An antibody Fv against a four helix bundle protein from Chryseobacterium

The target, a Chryseobacterium four helix bundle protein: MRDYKRYETWKMTHELVKEIYTISENFPKSELFGLTSQIRRASVSTPTNIAEGCGRSTDKEFARFLEISIGSTNETEYLLFLACDLGFCSEDNLLYLNPKLNIVRQKLIQLRKRLLNNN

The starting antibody Fv: VH: QVQLVQSGAEVKKPGSSVKVSCKASGYTFSDRSINWVRQAPGQGLEYLGIIFLKLDRTNYNEKFKGRVTITADKSTSTAYMELSSLRSEDTAVYYCARNSYSPGYGFLGFAVWGQGTMVTVSS VL: DVVMTQSPLSLPVTLGQPASISCRSSQSLENSLGNNYLYWFQQRPGQSPRRLIYQASNRASGVPDRFSGSGSGTDFTLKISRVEAEDVGVYYCMQQFQLPITFGQGTKLEIK

Structure prediction before any mutation:
């Protein structure tokens, strides 16, 4: 069984989740079960699916979970953009986090490609 | 009208430091990042780094590791860039620039630039 | 770092004729929403850079409509439909997809 903690990408997504929780603490309380819940769930799904995939027996199954992580990264990116457009977070939060989301997505895509090409 | 006004030209010796100021007006200073870019004579644009004023964080181009420091004084709406251990190759025009944001579109790039500050490093 | 490569580096053009400048990035600048974080600037002699195009294809306020941008992913183009004397200067592409922000080498546009 793979150790998800050895993946630098997992470490990056774990830190991104913490940043999302910090930022979303300042969202309007009326959004607690709306946008706040949605962005937290999306951001958590990225490292969660890496960890789930590490528990699978084949590279193809691991790659399937990485595809889910990529989708969750894209969802987090959209929700962060939406939050900024609605005025719930500052443009500086977006400037700070978007490059990190881009790196995470790129690394997940490359890892998934490597797993599929080894077969 | 959004403006960034920089301090005047400086002549420095190798090994010294320079601190360039960038005074902002026409917007809420603490709501926006300030970026620093330089241009050596006859050369292209080179990014130095950014201060995220809302977050009180910075990010520096690793190329300048340990030599660049970006700070701000929110009470005077002024950002600063300090470059230490100056070398002759640090001779350049130094610019501050501010990003623009539009809901629905995101970041529109550097819409506002300072006038530039010539820093000359000569022995 | 994302490497930005412009061509040509020198562009002599006859007044009234079209001009085209290419910019290629070492990786995609397109996010999951389809936004391309590629920007074009004009720098006239002795002046600060001026934003022309944001997010690959959107003309900035006050920029004449003879300027247009196109492209996505890794390949981008700035076009001037009819070059005027005031268009002399150096043109830079810039990416804001990752930190550090990086620029192309510049394209010097001159009138023949």
């Amino acid at each position: 069984m793979r150790d998800y903690k050895r993946y630098e990408t997992w470490k990056m997504t774990h830190e991104l989740v913490k940043e999302i929780y910090t930022i979303s603490e300042n969202f309007p309380k009326s959004e607690l079960f709306g946008l706040t819940s949605q962005i937290r769930r999306a951001s958590v799904s990225t490292p969660t699916n890496i960890a789930e995939g590490c528990g699978r027996s084949t590279d193809k199954e691991f790659a399937r979970f990485l595809e889910i992580s990529i989708g969750s990264t894209n969802e987090t990116e959209y929700l962060l953009f939406l939050a900024c457009d609605l005025g719930f977070c500052s443009e500086d939060n977006l400037l700070y986090l978007n490059p990190k989301l881009n790196i995470v997505r790129q690394k997940l895509i490359q890892l998934r490609k490597r797993l599929l090409n080894n077969n | 009208q959004v403006q960034l006004v920089q301090s005047g030209a400086e002549v420095k010796k190798p090994g010294s430091s320079v601190k360039v100021s960038c005074k902002a007006s026409g917007y809420t200073f603490s709501d926006r990042s300030i970026n620093w870019v330089r241009q050596a004579p006859g050369q292209g644009l080179e990014y130095l780094g950014i201060i995220f004023l809302k977050l009180d964080r910075t990010n520096y181009n690793e190329k300048f590791k340990g030599r660049v420091t970006i700070t701000a004084d929110k009470s005077t709406s002024t950002a600063y860039m300090e470059l230490s251990s100056l070398r002759s190759e640090d001779t350049a025009v130094y610019y501050c620039a501010r990003n623009s944001y539009s809901p629905g579109y995101g970041f529109l790039g550097f819409a506002v630039w300072g006038q530039g500050t010539m820093v000359t490093v000569s022995s | 770092d994302v490497v930005m490569t412009q061509s040509p580096l020198s562009l002599p053009v006859t007044l009234g004729q079209p001009a085209s400048i290419s910019c290629r990035s070492s990786q995609s600048l397109e996010n999951s929403l389809g936004n391309n974080y590629l920007y074009w600037f004009q720098q006239r002699p002795g002046q600060s850079p001026r934003r022309l195009i944001y997010q690959a294809s959107n003309r900035a306020s006050g920029v004449p409509d003879r300027f247009s941008g196109s492209g996505s992913g890794t390949d981008f183009t700035l076009k001037i439909s009819r070059v005027e004397a005031e268009d002399v200067g150096v043109y830079y592409c810039m990416q804001q997809f990752q930190l550090p922000i990086t620029f192309g080498q510049g394209t010097k546009l001159e009138i023949k």

Binder residues carry the prefix H: or L: for the heavy or light chain, and target residues have none. Numbering runs sequentially along each chain and follows no antibody scheme. All structures and outcomes here are computed, and none has been measured.

The site is almost entirely helical, comprising E19 and residues between N74 and Q106. It mixes acidic side chains (E77, D85, E91, D92) with nonpolar and aromatic ones (Y78, F81, L94, L95, Y96, P99, I103). At the start, CDR-H1 and CDR-H2 gather around E91, D92 and Y96, while CDR-H3 reaches C84, D85, L94 and L95. CDR-L1 lies along the stretch from N74 to F81, and CDR-L3 meets P99 and N102. Each step mutates the current lead, the best design so far, and is compared with it.

Step 1 makes L:N31->L, which is expected to hurt. The asparagine rests against E77 and hydrogen bonds to it, whereas leucine keeps only the packing. Placing a hydrocarbon where an amide meets a carboxylate probably explains the loss, and a new contact between H:I50 and L95 does not make up for it. The starting design remains the lead.

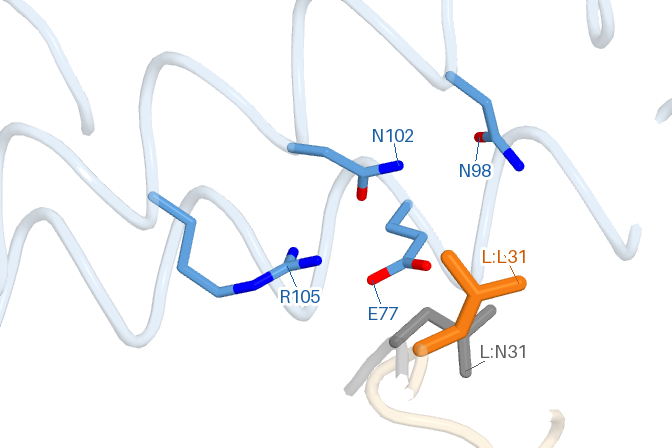
L:N31->L, with the old side chain in gray, the new one in orange, and target residues E77, N98, N102 and R105 in blue. These views use one predicted model apiece and draw its polar contacts as dashes; only those that persist from model to model count as bonds in the text.

Step 2 combines H:S33->R with H:L53->N, and computed binding goes down sharply. Both original residues form backbone hydrogen bonds to D92. The mutant cannot be placed reliably on the target, so its contacts are unknown. The new side chains may disturb the loops around D92, but neither can be blamed separately. Both are dropped.

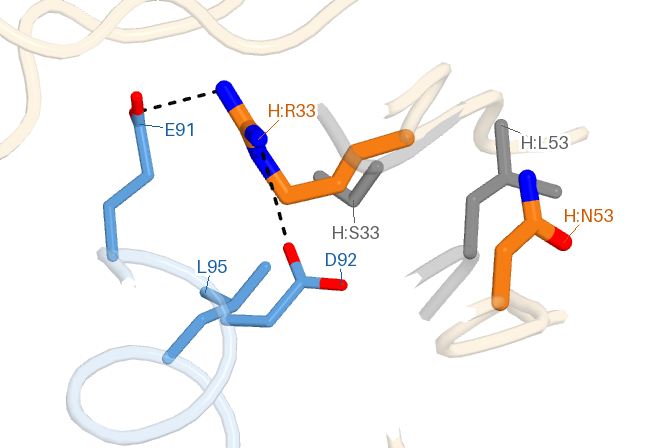
H:S33->R and H:L53->N with target residues E91, D92 and L95.

With L:Q98->L in step 3, the design is predicted to bind more tightly. The glutamine in CDR-L3 only grazes P99, I103 and Q106, while leucine settles against P99 and I103. A proline ring and an isoleucine offer a nonpolar surface, which likely suits leucine better than it does an amide. The mutation is kept.

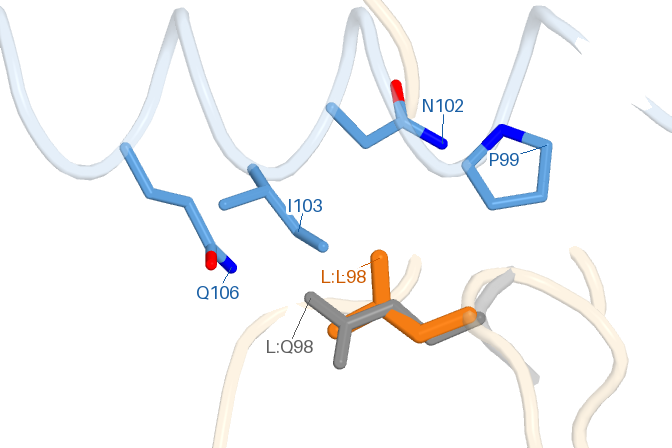
L:Q98->L beside target residues P99, N102, I103 and Q106.

Step 4, L:L33->M, is expected to help. Leucine lies against the aromatic residues Y78 and F81. Methionine holds both and also reaches E77, suggesting that a longer, unbranched chain follows this surface more closely while staying nonpolar enough for the rings. This design becomes the current lead.

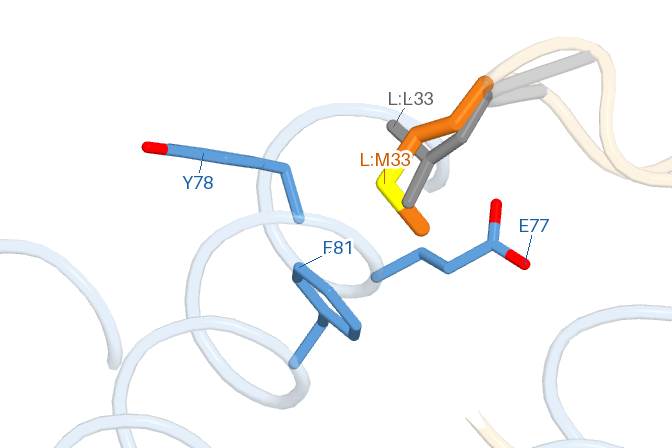
L:L33->M beside target residues E77, Y78 and F81.

In step 5, L:E30->Q leaves computed binding about the same. Neither glutamate nor glutamine has a lasting contact with the target, so this charge seems to matter little despite the acidic site. The glutamate stays.

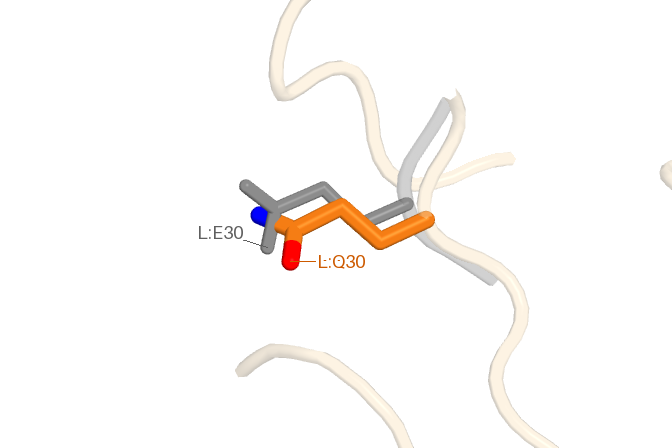
L:E30->Q, with no target residue near enough to draw.

Step 6 introduces H:F107->L, and computed binding goes up. Phenylalanine touches E91, L94 and L95, while leucine gives up E91 and keeps the target's leucines. Nearby, H:N99 now rests on L95, and H:Y101 hydrogen bonds to the backbone of C84 and D85. The smaller side chain may let CDR-H3 seat itself better, with the benefit arising through its neighbors. The mutation is carried forward.

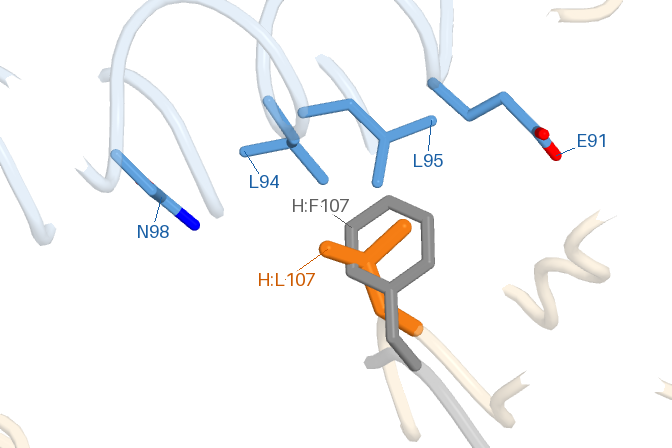
H:F107->L among target residues E91, L94, L95 and N98.

Step 7, H:S102->R, is expected to make little difference. A positive charge might seem suited to an acidic site, but arginine, like serine, finds no stable partner from this position. The lead is unchanged.

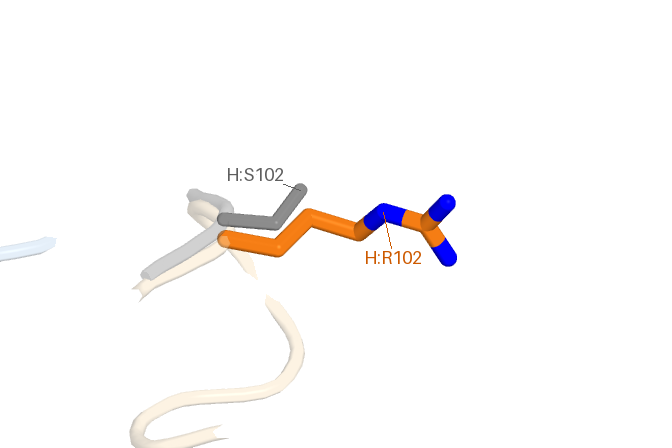
H:S102->R, with no target residue close enough to show.

After L:N31->H in step 8, the design is predicted to bind more weakly. In the current lead the asparagine lies against E77, whereas histidine leaves it and merely brushes N98. The binder also shifts on the target. H:R32 loses its packing and salt bridge with E91, and H:L53 loses its backbone hydrogen bond to D92. In exchange, H:S33 gains a hydrogen bond to D92, and H:F52 and H:L55 reach N93. The ring plausibly fits poorly in the asparagine's place, with effects that spread to the heavy chain. The mutation is discarded.

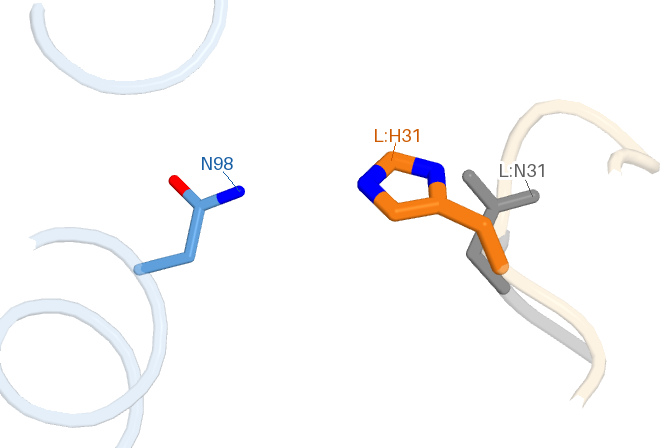
L:N31->H near target residue N98, with the old binder laid onto the new pose.

Step 9 pairs H:L107->P with the reversion L:L98->Q, and together they are expected to hurt. Proline keeps the contact with L95 but loses L94. Glutamine trades the leucine's contact with P99 for packing on I103 and a hydrogen bond to Q106. Step 3 suggests that the reversion carries a cost, and proline may add to it by covering less surface or constraining the loop, though their shares cannot be separated. Both leucines stay.

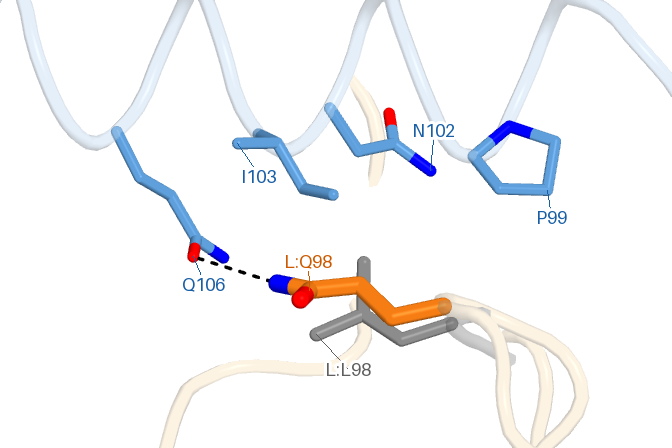
L:L98->Q beside target residues P99, N102, I103 and Q106.

Step 10 makes H:Y101->W and H:P103->Y, and the design is predicted to bind far more weakly. H:Y101 sits against C84, E91 and L94 and hydrogen bonds to the backbone of C84 and D85. Tryptophan keeps E91 and L94 and reaches F81, but loses the C84 packing and those bonds. The new H:Y103 touches D85 as the proline does, while H:L107 slips off L94. Losing the tyrosine's polar anchor is a likely cause, although removing the proline could also reshape the loop. Neither mutation is kept.

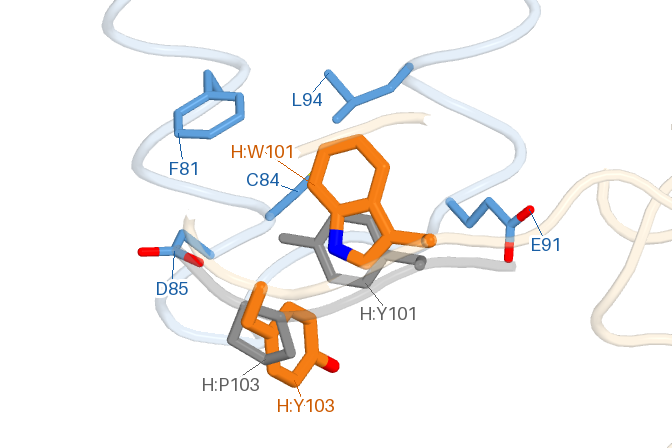
H:Y101->W and H:P103->Y with target residues F81, C84, D85, E91 and L94.

In step 11, H:R32->H comes with L:N35->I, and computed binding goes up. Histidine still lies against E91, with a hydrogen bond replacing the arginine's salt bridge, and H:S33 gains a backbone hydrogen bond to the same glutamate. In the light chain, the asparagine has no consistent contact, but isoleucine meets the ring of F81. The gain could come from the added nonpolar contact, the rearranged bonds at E91, or both. The pair enters the current lead.

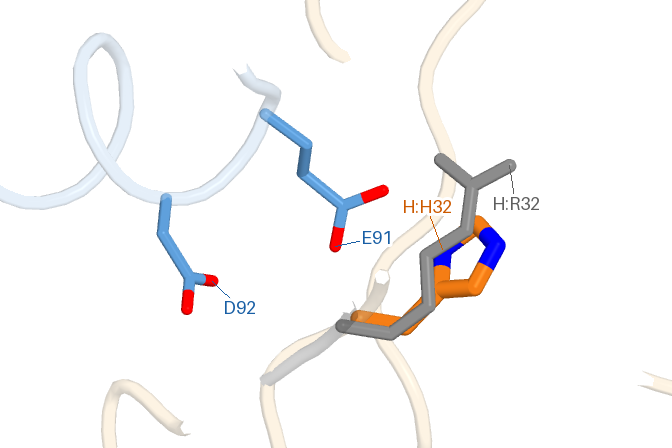
H:R32->H beside target residues E91 and D92.

Step 12 repeats L:E30->Q on this lead, and computed binding holds roughly level. As before, neither side chain engages the target steadily, and the mutation is left out.

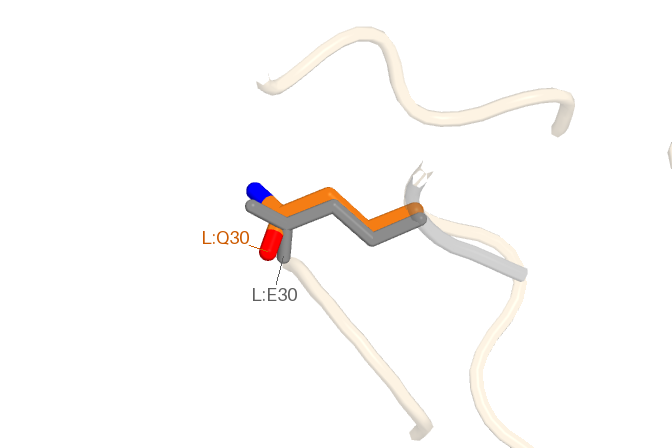
L:E30->Q, with no target residue within drawing range.

Step 13 repeats H:S102->R, which is expected to be about neutral. Serine and arginine still lack any persistent contact, so this CDR-H3 side chain appears to contribute little. The serine stays.

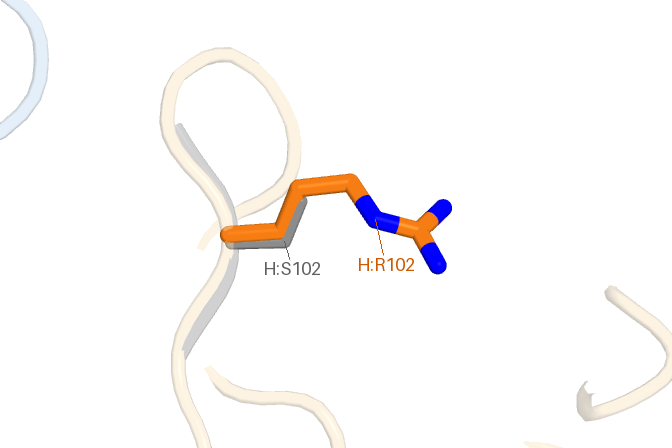
H:S102->R, with no target residue near enough to appear.

With H:S30->T in step 14, the design is predicted to bind about as tightly as the lead. Serine has no regular partner, and threonine only skims D92. H:Y101 gains a backbone hydrogen bond to E91, but the contacts do not explain why this brings no benefit. The mutation is not adopted.

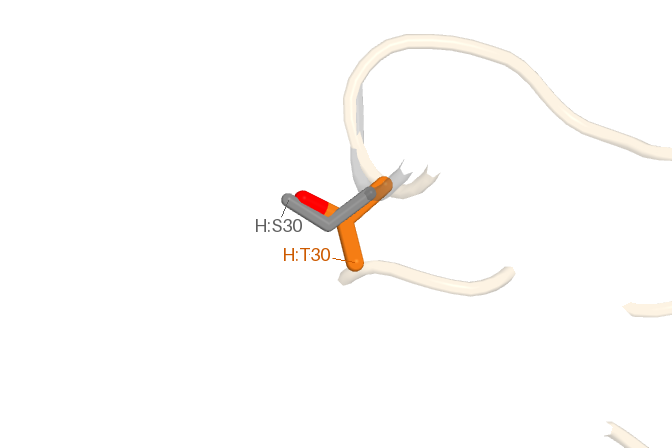
H:S30->T, with no target residue close enough to draw.

Step 15, H:L108->Q, leaves computed binding essentially unchanged. Neither residue keeps in touch with the target. Elsewhere, H:Y101 gains the same backbone bond to E91 and H:P103 meets D85, a reminder that added contacts need not improve a prediction. The lead keeps its leucine.

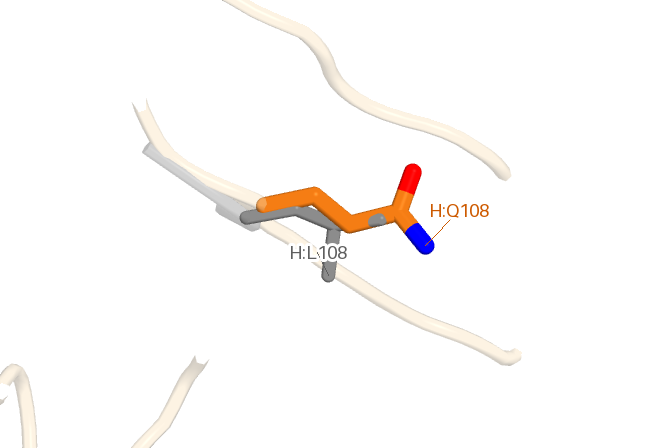
H:L108->Q, with no target residue near enough to show.

The best design is the lead from step 11, carrying H:R32->H, H:F107->L, L:L33->M, L:N35->I and L:Q98->L. It is predicted to bind far more tightly than the start, and its interface is modelled with confidence.

Its sequence: VH: QVQLVQSGAEVKKPGSSVKVSCKASGYTFSDHSINWVRQAPGQGLEYLGIIFLKLDRTNYNEKFKGRVTITADKSTSTAYMELSSLRSEDTAVYYCARNSYSPGYGLLGFAVWGQGTMVTVSS VL: DVVMTQSPLSLPVTLGQPASISCRSSQSLENSMGINYLYWFQQRPGQSPRRLIYQASNRASGVPDRFSGSGSGTDFTLKISRVEAEDVGVYYCMQQFLLPITFGQGTKLEIK

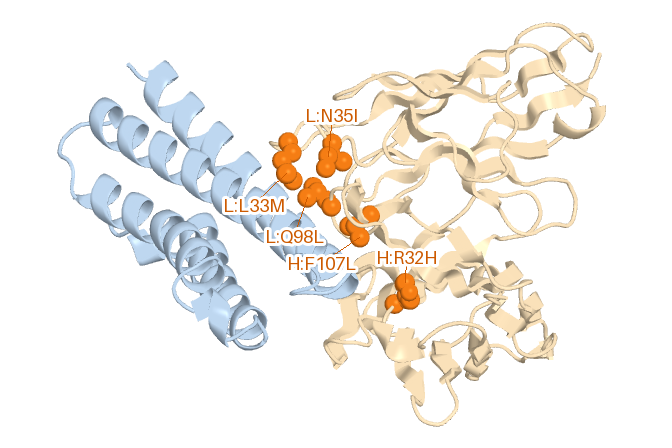
The final complex, with the target in pale blue, the binder in pale orange, and side chains that differ from the start as orange spheres.

Against this target, the predictions favor medium-sized nonpolar side chains on the exposed hydrophobic patches: leucine at H:107 for L94 and L95, leucine at L:98 for P99 and I103, and methionine at L:33 for Y78 and F81. Isoleucine at L:35 on F81 and histidine at H:32 on E91 are supported only as a pair. Around these patches, the predictions favor keeping well-fitted polar groups, namely the small amide of L:N31 at E77 and, probably, the tyrosine H:Y101 at C84 and D85. The modelled interface also rests on backbone hydrogen bonds from H:S33, H:L53 and H:K54 to the E91 and D92 region, and on untested residues such as H:F52 on L95 and Y96, H:R57 on E19 and Y96, L:S32 on E77 and L:F97 on N102.

The predictions argue against leucine or histidine at L:31, and against proline at H:107 together with glutamine at L:98. They argue most strongly against H:S33->R with H:L53->N, and H:Y101->W with H:P103->Y. They offer little reward for the mutations tried at L:30, H:30, H:102 and H:108, where the side chains scarcely reach the target.